The target is an ImmA/IrrE family metallo-endopeptidase from Bacillales.

Target sequence: MDLEVDSKLQQITSTLQARAGSRVNVILESNFPGKRIAGGKYNMGTDTITMYIDEIKRQCKMLFKSLEYFYEYFTVVFAHELGHAEDQELEGLADRMDTAEDFERKQIALRIEENAWCIAKELIPDLDSNFIHEIIEESLLYYRDQVKTETVSVPACIIP

Starting nanobody, numbered sequentially along its chain: EVQLVESGGGLVQPGGSLRLSCAASGFTLSRYYTAWFRQAPGKEREFVAESDTDGDIEYGASVVGRFTMSRDDSKNTVYLQMNSLRAEDTAVYYCAADLQPDKWGGIMYWGQGTLVTVSS

The predicted pose of the binder on its target:
């Protein structure tokens, strides 16, 4: 186990949690055990973020052709999960999504991700804005495409 | 509120069978990817089976051919039928539902787990 990498990752999560005022539990694991890829998961039931370090490394290599930006990329992924954890609308949106018709479900899914990224951006002001922007645009591409044919403005980011 | 409750765990002899249930309340299971995972003592959580929203199911290599996942929408319940059980199947089995399955932002619910012990 690489103690230096673990120590810096713990520093990153602690710093961002302090900025958010968050009591979320954070777990670091090697890989998401499921069949789909995932850099992190937020469990609403236990208020826990799990970060999947080897998957994040693979994603970083795919996007940037090296691990040169691994710590920056990890920071962005964690900020996004912290965005879910600190989104006060999330429980209500999830409840609505359960019973909504197909198009409204797509609108709600987009809103959930936009809320998370809006919060995440406020937590990582020190990172290069183009770096963050490209990751956010790639993340939202699928969700935006799902709603484009009947697009109504999704409510803007609300950060008090 | 949202709950996933596993049941049906217990002690079973090698070669035996056991059926686990996972009942959902507060949300509709068939609208989400639902899955079974397990965690043996001292090991990381392992994939067992997953159903997509269409009901198509994938299995982990260690259980394929022995375990069958199914869903009863009228009871809002998923099942795991475990046959030909072996000692290495001993684990806490977890049910999960994945609300936003993408590479950044999965939001998951996990059950509390049910213990399966395969022993003579």
């Amino acid at each position: 186990m690489d103690l230096e990498v673990d120590s810096k990752l713990q520093q990153i999560t602690s710093t961002l949690q302090a900025r958010a005022g968050s009591r979320v539990n954070v777990i670091l694991e090697s890989n998401f055990p499921g069949k789909r890829i995932a850099g992190g998961k937020y469990n609403m039931g236990t208020d826990t973020i799990t970060m999947y370090i080897d998957e994040i490394k693979r994603q970083c290599k795919m996007l940037f052709k090296s691990l040169e930006y691994f710590y920056e990329y990890f920071t962005v992924v964690f900020a996004h999960e912290l965005g879910h954890a600190e989104d006060q609308e999330l429980e209500g949106l999830a409840d609505r999504m359960d019973t909504a018709e197909d198009f409204e479900r797509k609108q709600i899914a987009l809103r959930i991700e936009e809320n998370a990224w809006c919060i995440a951006k406020e937590l990582i002001p020190d990172l290069d804005s183009n770096f963050i922007h490209e990751i956010i645009e790639e993340s939202l591409l699928y969700y935006r495409d799902q709603v484009k044919t009947e697009t109504v403005s999704v409510p803007a980011c609300i950060i008090p | 509120e949202v709950q996933l409750v596993e049941s049906g765990g217990g002690l079973v002899q090698p070669g035996g069978s056991l059926r686990l249930s996972c009942a959902a309340s507060g949300f509709t299971l068939s609208r989400y990817y639902t899955a079974w995972f397990r965690q043996a003592p001292g090991k990381e959580r392992e994939f067992v089976a997953e159903s997509d929203t269409d009901g198509d199911i994938e299995y982990g290599a260690s259980v394929v051919g022995r375990f069958t996942m199914s869903r009863d929408d009228s009871k809002n319940t998923v099942y795991l039928q475990m046959n030909s059980l072996r000692a290495e199947d001993t684990a806490v089995y977890y049910c999960a539902a994945d609300l936003q399955p993408d590479k950044w932002g999965g939001i998951m619910y996990w059950g509390q787990g049910t213990l399966v012990t395969v022993s003579s």

All structures and outcomes described here come from computation, and no affinity was measured.

## Variant 1: Gly106Lys

Gly106Lys, in the binder's CDR3, ranked lower than the starting design. Glycine had formed a backbone hydrogen bond with target Tyr42. Lysine kept it and added contacts with target Phe32, Arg36, Ala38, Gly40 and Lys41, but brought its positive charge close to Arg36. Binder Asp98 also lost its salt bridge to target Lys41. The electrostatic cost probably outweighed the added contact, and glycine stayed.

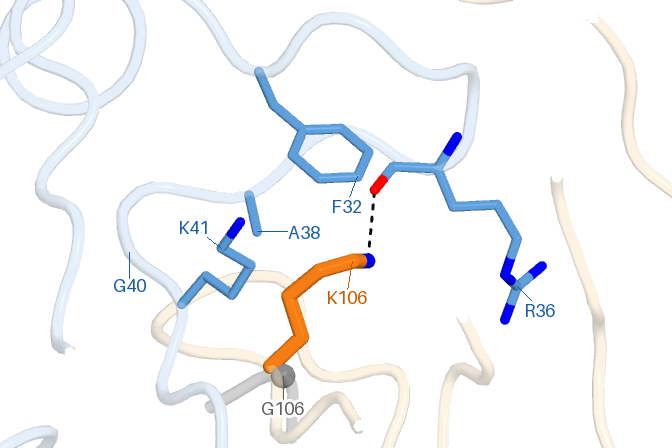
Gly106Lys beside target Arg36 and Lys41, with the old side chain in gray, the new one in orange and target residues in blue. Here and below, any dashes link polar atoms that lie close in one sampled model; the text goes by what most predictions agree on, which may be fewer bonds.

## Variant 2: Tyr109Asp

The CDR3 change Tyr109Asp was predicted to be neutral. Tyrosine had rested against target Met44. Aspartate still touched that residue and added hydrogen bonds to the backbone of target Met44 and Gly45. These may only have compensated for the missing ring, and the change was not adopted.

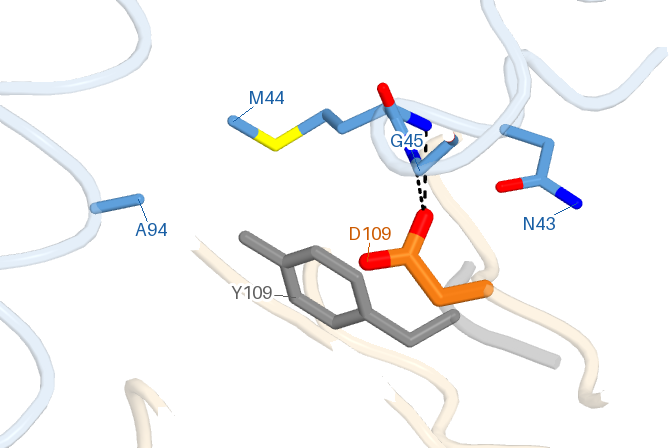
Tyr109Asp with target Asn43, Met44 and Gly45.

## Variant 3: Trp104Phe

Trp104Phe, also in CDR3, ranked higher and became the working design. Tryptophan had hydrogen-bonded to target Tyr73 while lying against Ile135, Glu138 and Ser139. Phenylalanine gave up that bond but fitted against all of these residues, and its backbone now bonded to the backbone of target Gly39 and Gly40. The smaller ring may have let the loop settle into a better position for this pairing.

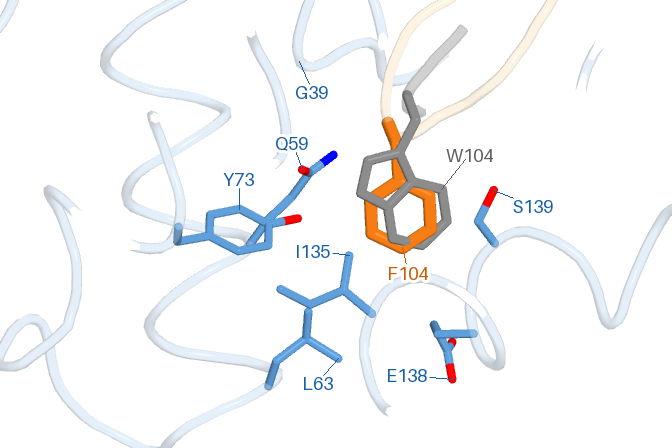
Trp104Phe among target Gly39, Tyr73, Ile135, Glu138 and Ser139.

## Variant 4: Gln100Phe

Gln100Phe in CDR3 was expected to hurt, so it was discarded. Glutamine had hydrogen-bonded to target Glu113 and the backbone of target Ala109. Phenylalanine touched both, along with Met97, Ile112 and Tyr143, but its ring could make neither bond. Binder Gly106 and Met108 each lost a backbone bond as well. This site appears to value a polar amide above extra hydrophobic surface.

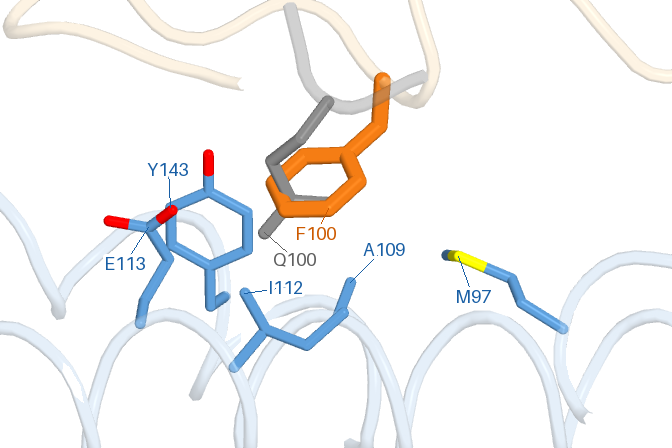
Gln100Phe with target Met97, Ala109, Ile112, Glu113 and Tyr143.

## Variant 5: Asp102Lys

Reversing a CDR3 charge with Asp102Lys was predicted to be deleterious. Aspartate sat near the similarly charged target Glu113, but it also hydrogen-bonded to target Tyr143. Lysine lay against target Tyr142 and Tyr143 without that bond and formed no salt bridge to Glu113. Relieving the repulsion apparently did not repay the lost bond, and aspartate was retained.

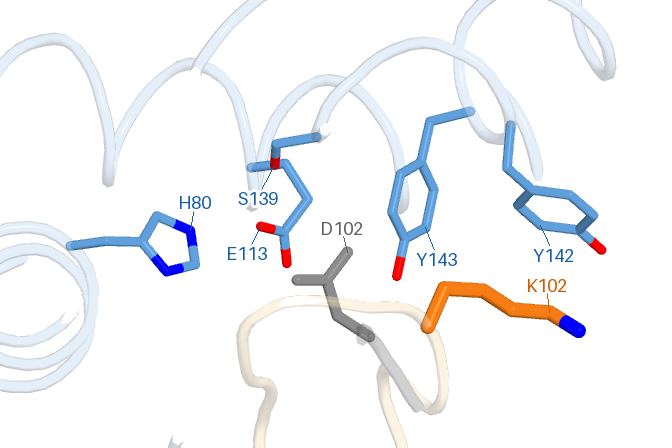
Asp102Lys near target Glu113, Tyr142 and Tyr143.

## Variant 6: Asp98Trp

With Asp98Trp in the binder's CDR3, the variant ranked far lower than the working design and was dropped. Aspartate had formed salt bridges with target Arg36 and Lys41, whereas tryptophan merely leaned on Arg36. Binder Tyr32, Gln100 and Asp102 also lost hydrogen bonds. A small acidic residue seems to complement this basic patch, and a bulky neutral one may have disturbed the surrounding interface too.

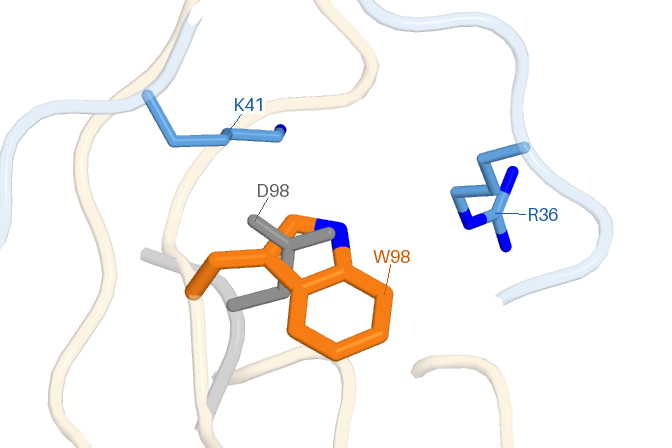
Binder Asp98Trp with target Arg36 and Lys41.

## Variant 7: Leu99Tyr

The neighboring change Leu99Tyr was predicted to be harmful and was not kept. Leucine had nestled against target Met97, while tyrosine touched target Ala94 instead. Binder Pro101 gained a backbone bond to target Tyr143, but binder Met108 lost its own to target Met44. The larger aromatic side chain may have been difficult to accommodate without shifting the loop.

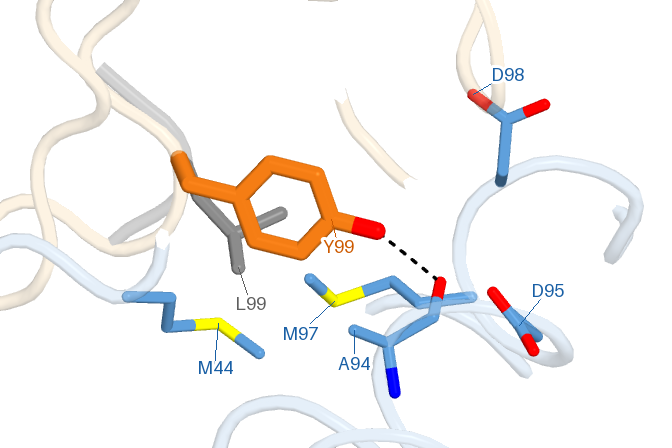
Leu99Tyr beside target Ala94 and Met97.

## Variant 8: Phe104Tyr

Phe104Tyr left the ranking essentially unchanged. Like phenylalanine, tyrosine made backbone bonds to target Gly39 and Gly40 and fitted against Tyr73, Glu138 and Ser139. It lost contact with target Ile135, and its hydroxyl gained no hydrogen bond. Either single ring thus seemed to suit the site, and the working design kept phenylalanine.

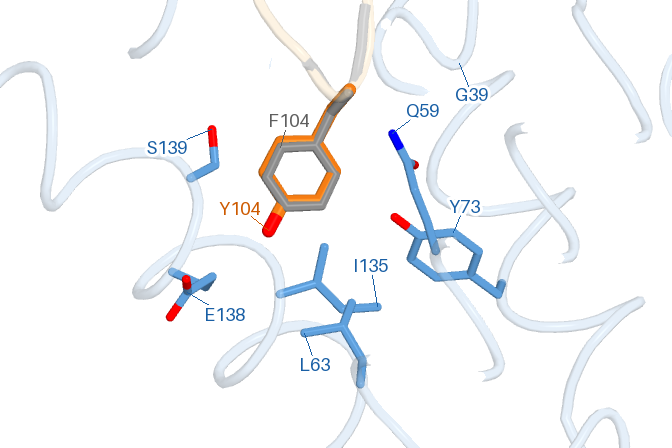
Phe104Tyr among target Gly39, Tyr73, Ile135, Glu138 and Ser139.

## Variant 9: Phe27Tyr

In CDR1, Phe27Tyr ranked lower and was set aside. Both rings only grazed target Asp98. Elsewhere, binder Tyr32 gained a bond to that residue's backbone and binder Phe104 reached target Leu63, while binder Pro101 lost contact with target Arg36. These small shifts do not clearly explain the result.

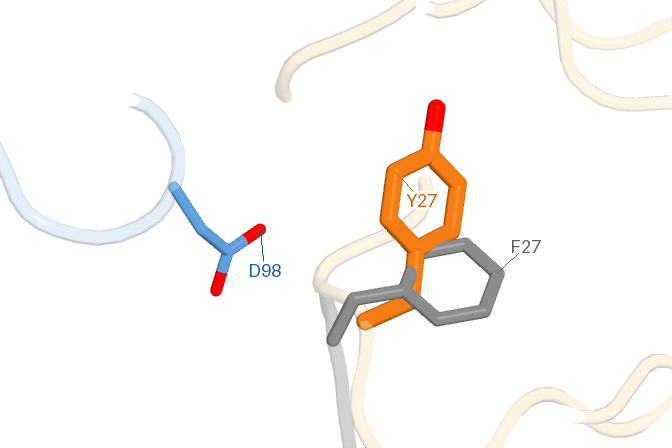
Phe27Tyr near target Asp98.

## Variant 10: Tyr109Arg

Tyr109Arg was predicted to be harmless but brought no advantage, so tyrosine remained. Arginine rested against target Met44 just as tyrosine had. Binder Trp110 gained a backbone bond to target Asn43, and binder Arg45 lost contact with target Pro33. Aromatic, acidic and basic residues had now fared alike at position 109, suggesting little chemical preference there.

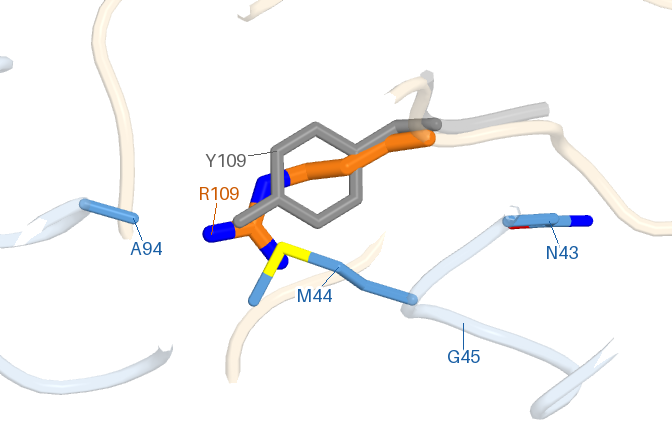
Tyr109Arg with target Asn43, Met44 and Gly45.

## Variant 11: Phe27Thr

Phe27Thr was expected to hurt and was not carried forward. Threonine hydrogen-bonded to target Asp98, which phenylalanine had only brushed. However, binder Tyr32 lost its bond to the same aspartate, and binder Gly106 lost its backbone bond to target Gly40. Since tyrosine had also ranked lower here, phenylalanine may matter mainly for supporting the shape of CDR1.

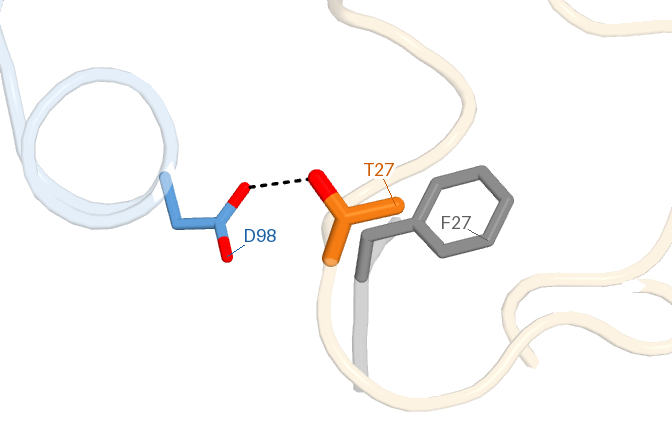
Phe27Thr near target Asp98.

## Variant 12: Ile107Gly

Removing a CDR3 side chain with Ile107Gly was predicted to be strongly deleterious, and isoleucine stayed. It had filled a largely hydrophobic site formed by target Met44, His84 and Leu90, whereas glycine made only glancing contact with target Tyr42 and Met44. The backbone bond between binder Gly106 and target Gly40 also disappeared. Glycine probably both emptied the site and loosened the loop.

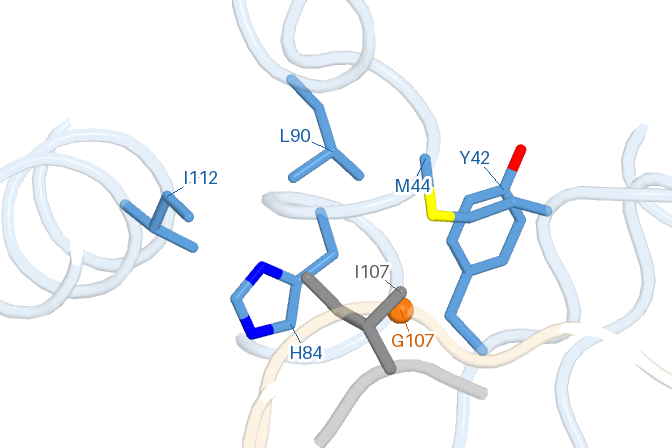
Ile107Gly with target Tyr42, Met44, His84 and Leu90.

## Variant 13: Leu99Ile

Leu99Ile was predicted to be beneficial and joined Trp104Phe in the working design. Isoleucine made less contact with target Met97 than leucine had, and a few other interactions were lost, but binder Gly105 gained a backbone hydrogen bond to target His84. Direct contact does not explain the gain. Isoleucine, which branches close to the backbone, may have favored a useful loop shape that leucine and tyrosine did not.

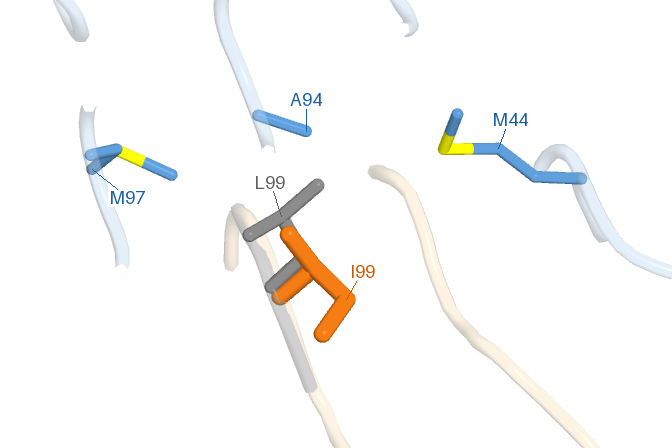
Leu99Ile beside target Ala94 and Met97.

## Variant 14: Asp102His

Asp102His ranked far below the working design and was rejected. Histidine avoided the repulsion from target Glu113 and hydrogen-bonded to target Ser139. It still touched target Tyr143 but, like lysine, lost aspartate's hydrogen bond to it. The bond from binder Gly105 to target His84 also vanished. Both substitutions suggest that aspartate's link to Tyr143 helped position the loop, although the contacts do not fully explain so large a drop.

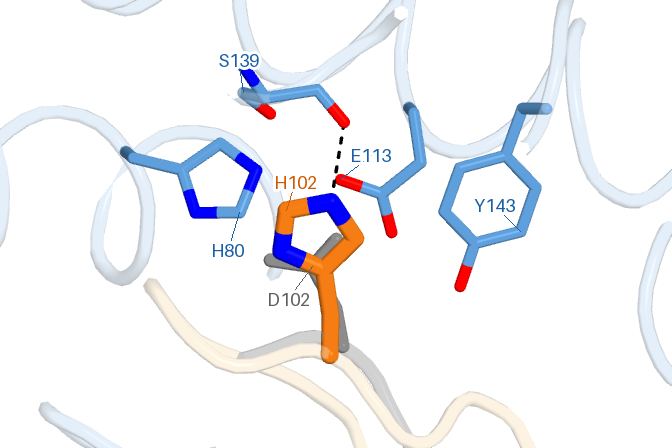
Asp102His near target Glu113, Ser139 and Tyr143.

## Variant 15: Met108Glu

Met108Glu in CDR3 was predicted to be helpful and entered the working design. Methionine had lain against target Phe32 and Lys41. Glutamate lay against Lys41 and Asn43, preserving the backbone bonds to target Tyr42 and Met44. Binder Arg45 gained a hydrogen bond to target Tyr52, and binder Pro101 gained one to target Tyr143. A negative charge plausibly suited the neighborhood of Lys41, though no salt bridge to it was modelled.

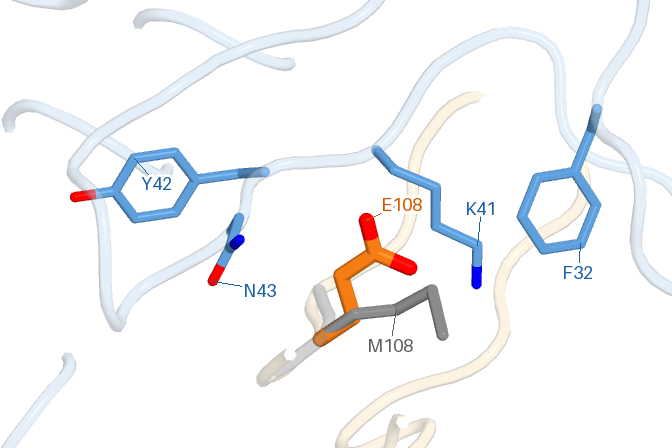
Met108Glu with target Phe32, Lys41, Tyr42 and Asn43.

## The resulting design

The best design combined Leu99Ile, Trp104Phe and Met108Glu. It ranked far higher than the starting nanobody, and its interface was predicted with confidence.

Final sequence: EVQLVESGGGLVQPGGSLRLSCAASGFTLSRYYTAWFRQAPGKEREFVAESDTDGDIEYGASVVGRFTMSRDDSKNTVYLQMNSLRAEDTAVYYCAADIQPDKFGGIEYWGQGTLVTVSS

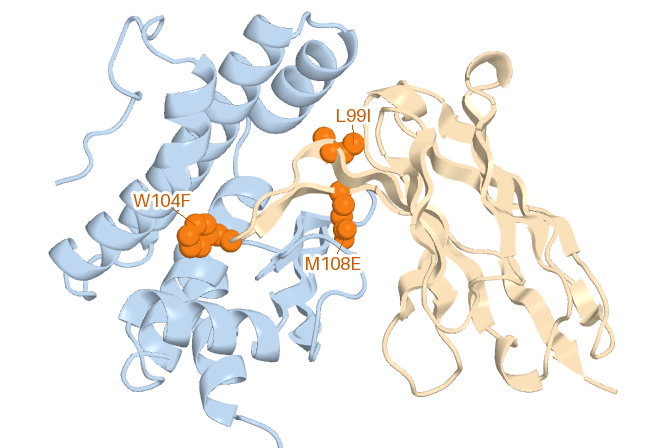
The final complex, with the target in pale blue, the binder in pale orange and the changed side chains as orange spheres.

## What the predictions favor

The predictions favor an interface carried mainly by CDR3, whose backbone at positions 103, 104, 106 and 108 pairs with the target from Gly39 to Met44. Binder position 104 is best served by phenylalanine or tyrosine beside target Tyr73, and position 107 by a hydrophobic side chain such as isoleucine against target Met44, His84 and Leu90.

The polar positions call for specific partners. Binder Asp98 complements target Arg36 and Lys41, with binder Glu108 also favored near Lys41. Binder Gln100 supplies hydrogen bonds to target Ala109 and Glu113, and binder Asp102 supplies one to target Tyr143. Binder Ile99 and Phe27 are preferred despite little direct contact, while position 109 tolerates varied chemistry.

The changes to avoid are lysine at binder position 106, aromatic residues at 98, 99 or 100, lysine or histidine at 102, glycine at 107, and tyrosine or threonine at 27. For this target, extra contact is seldom expected to repay the loss of a well-placed salt bridge or hydrogen bond.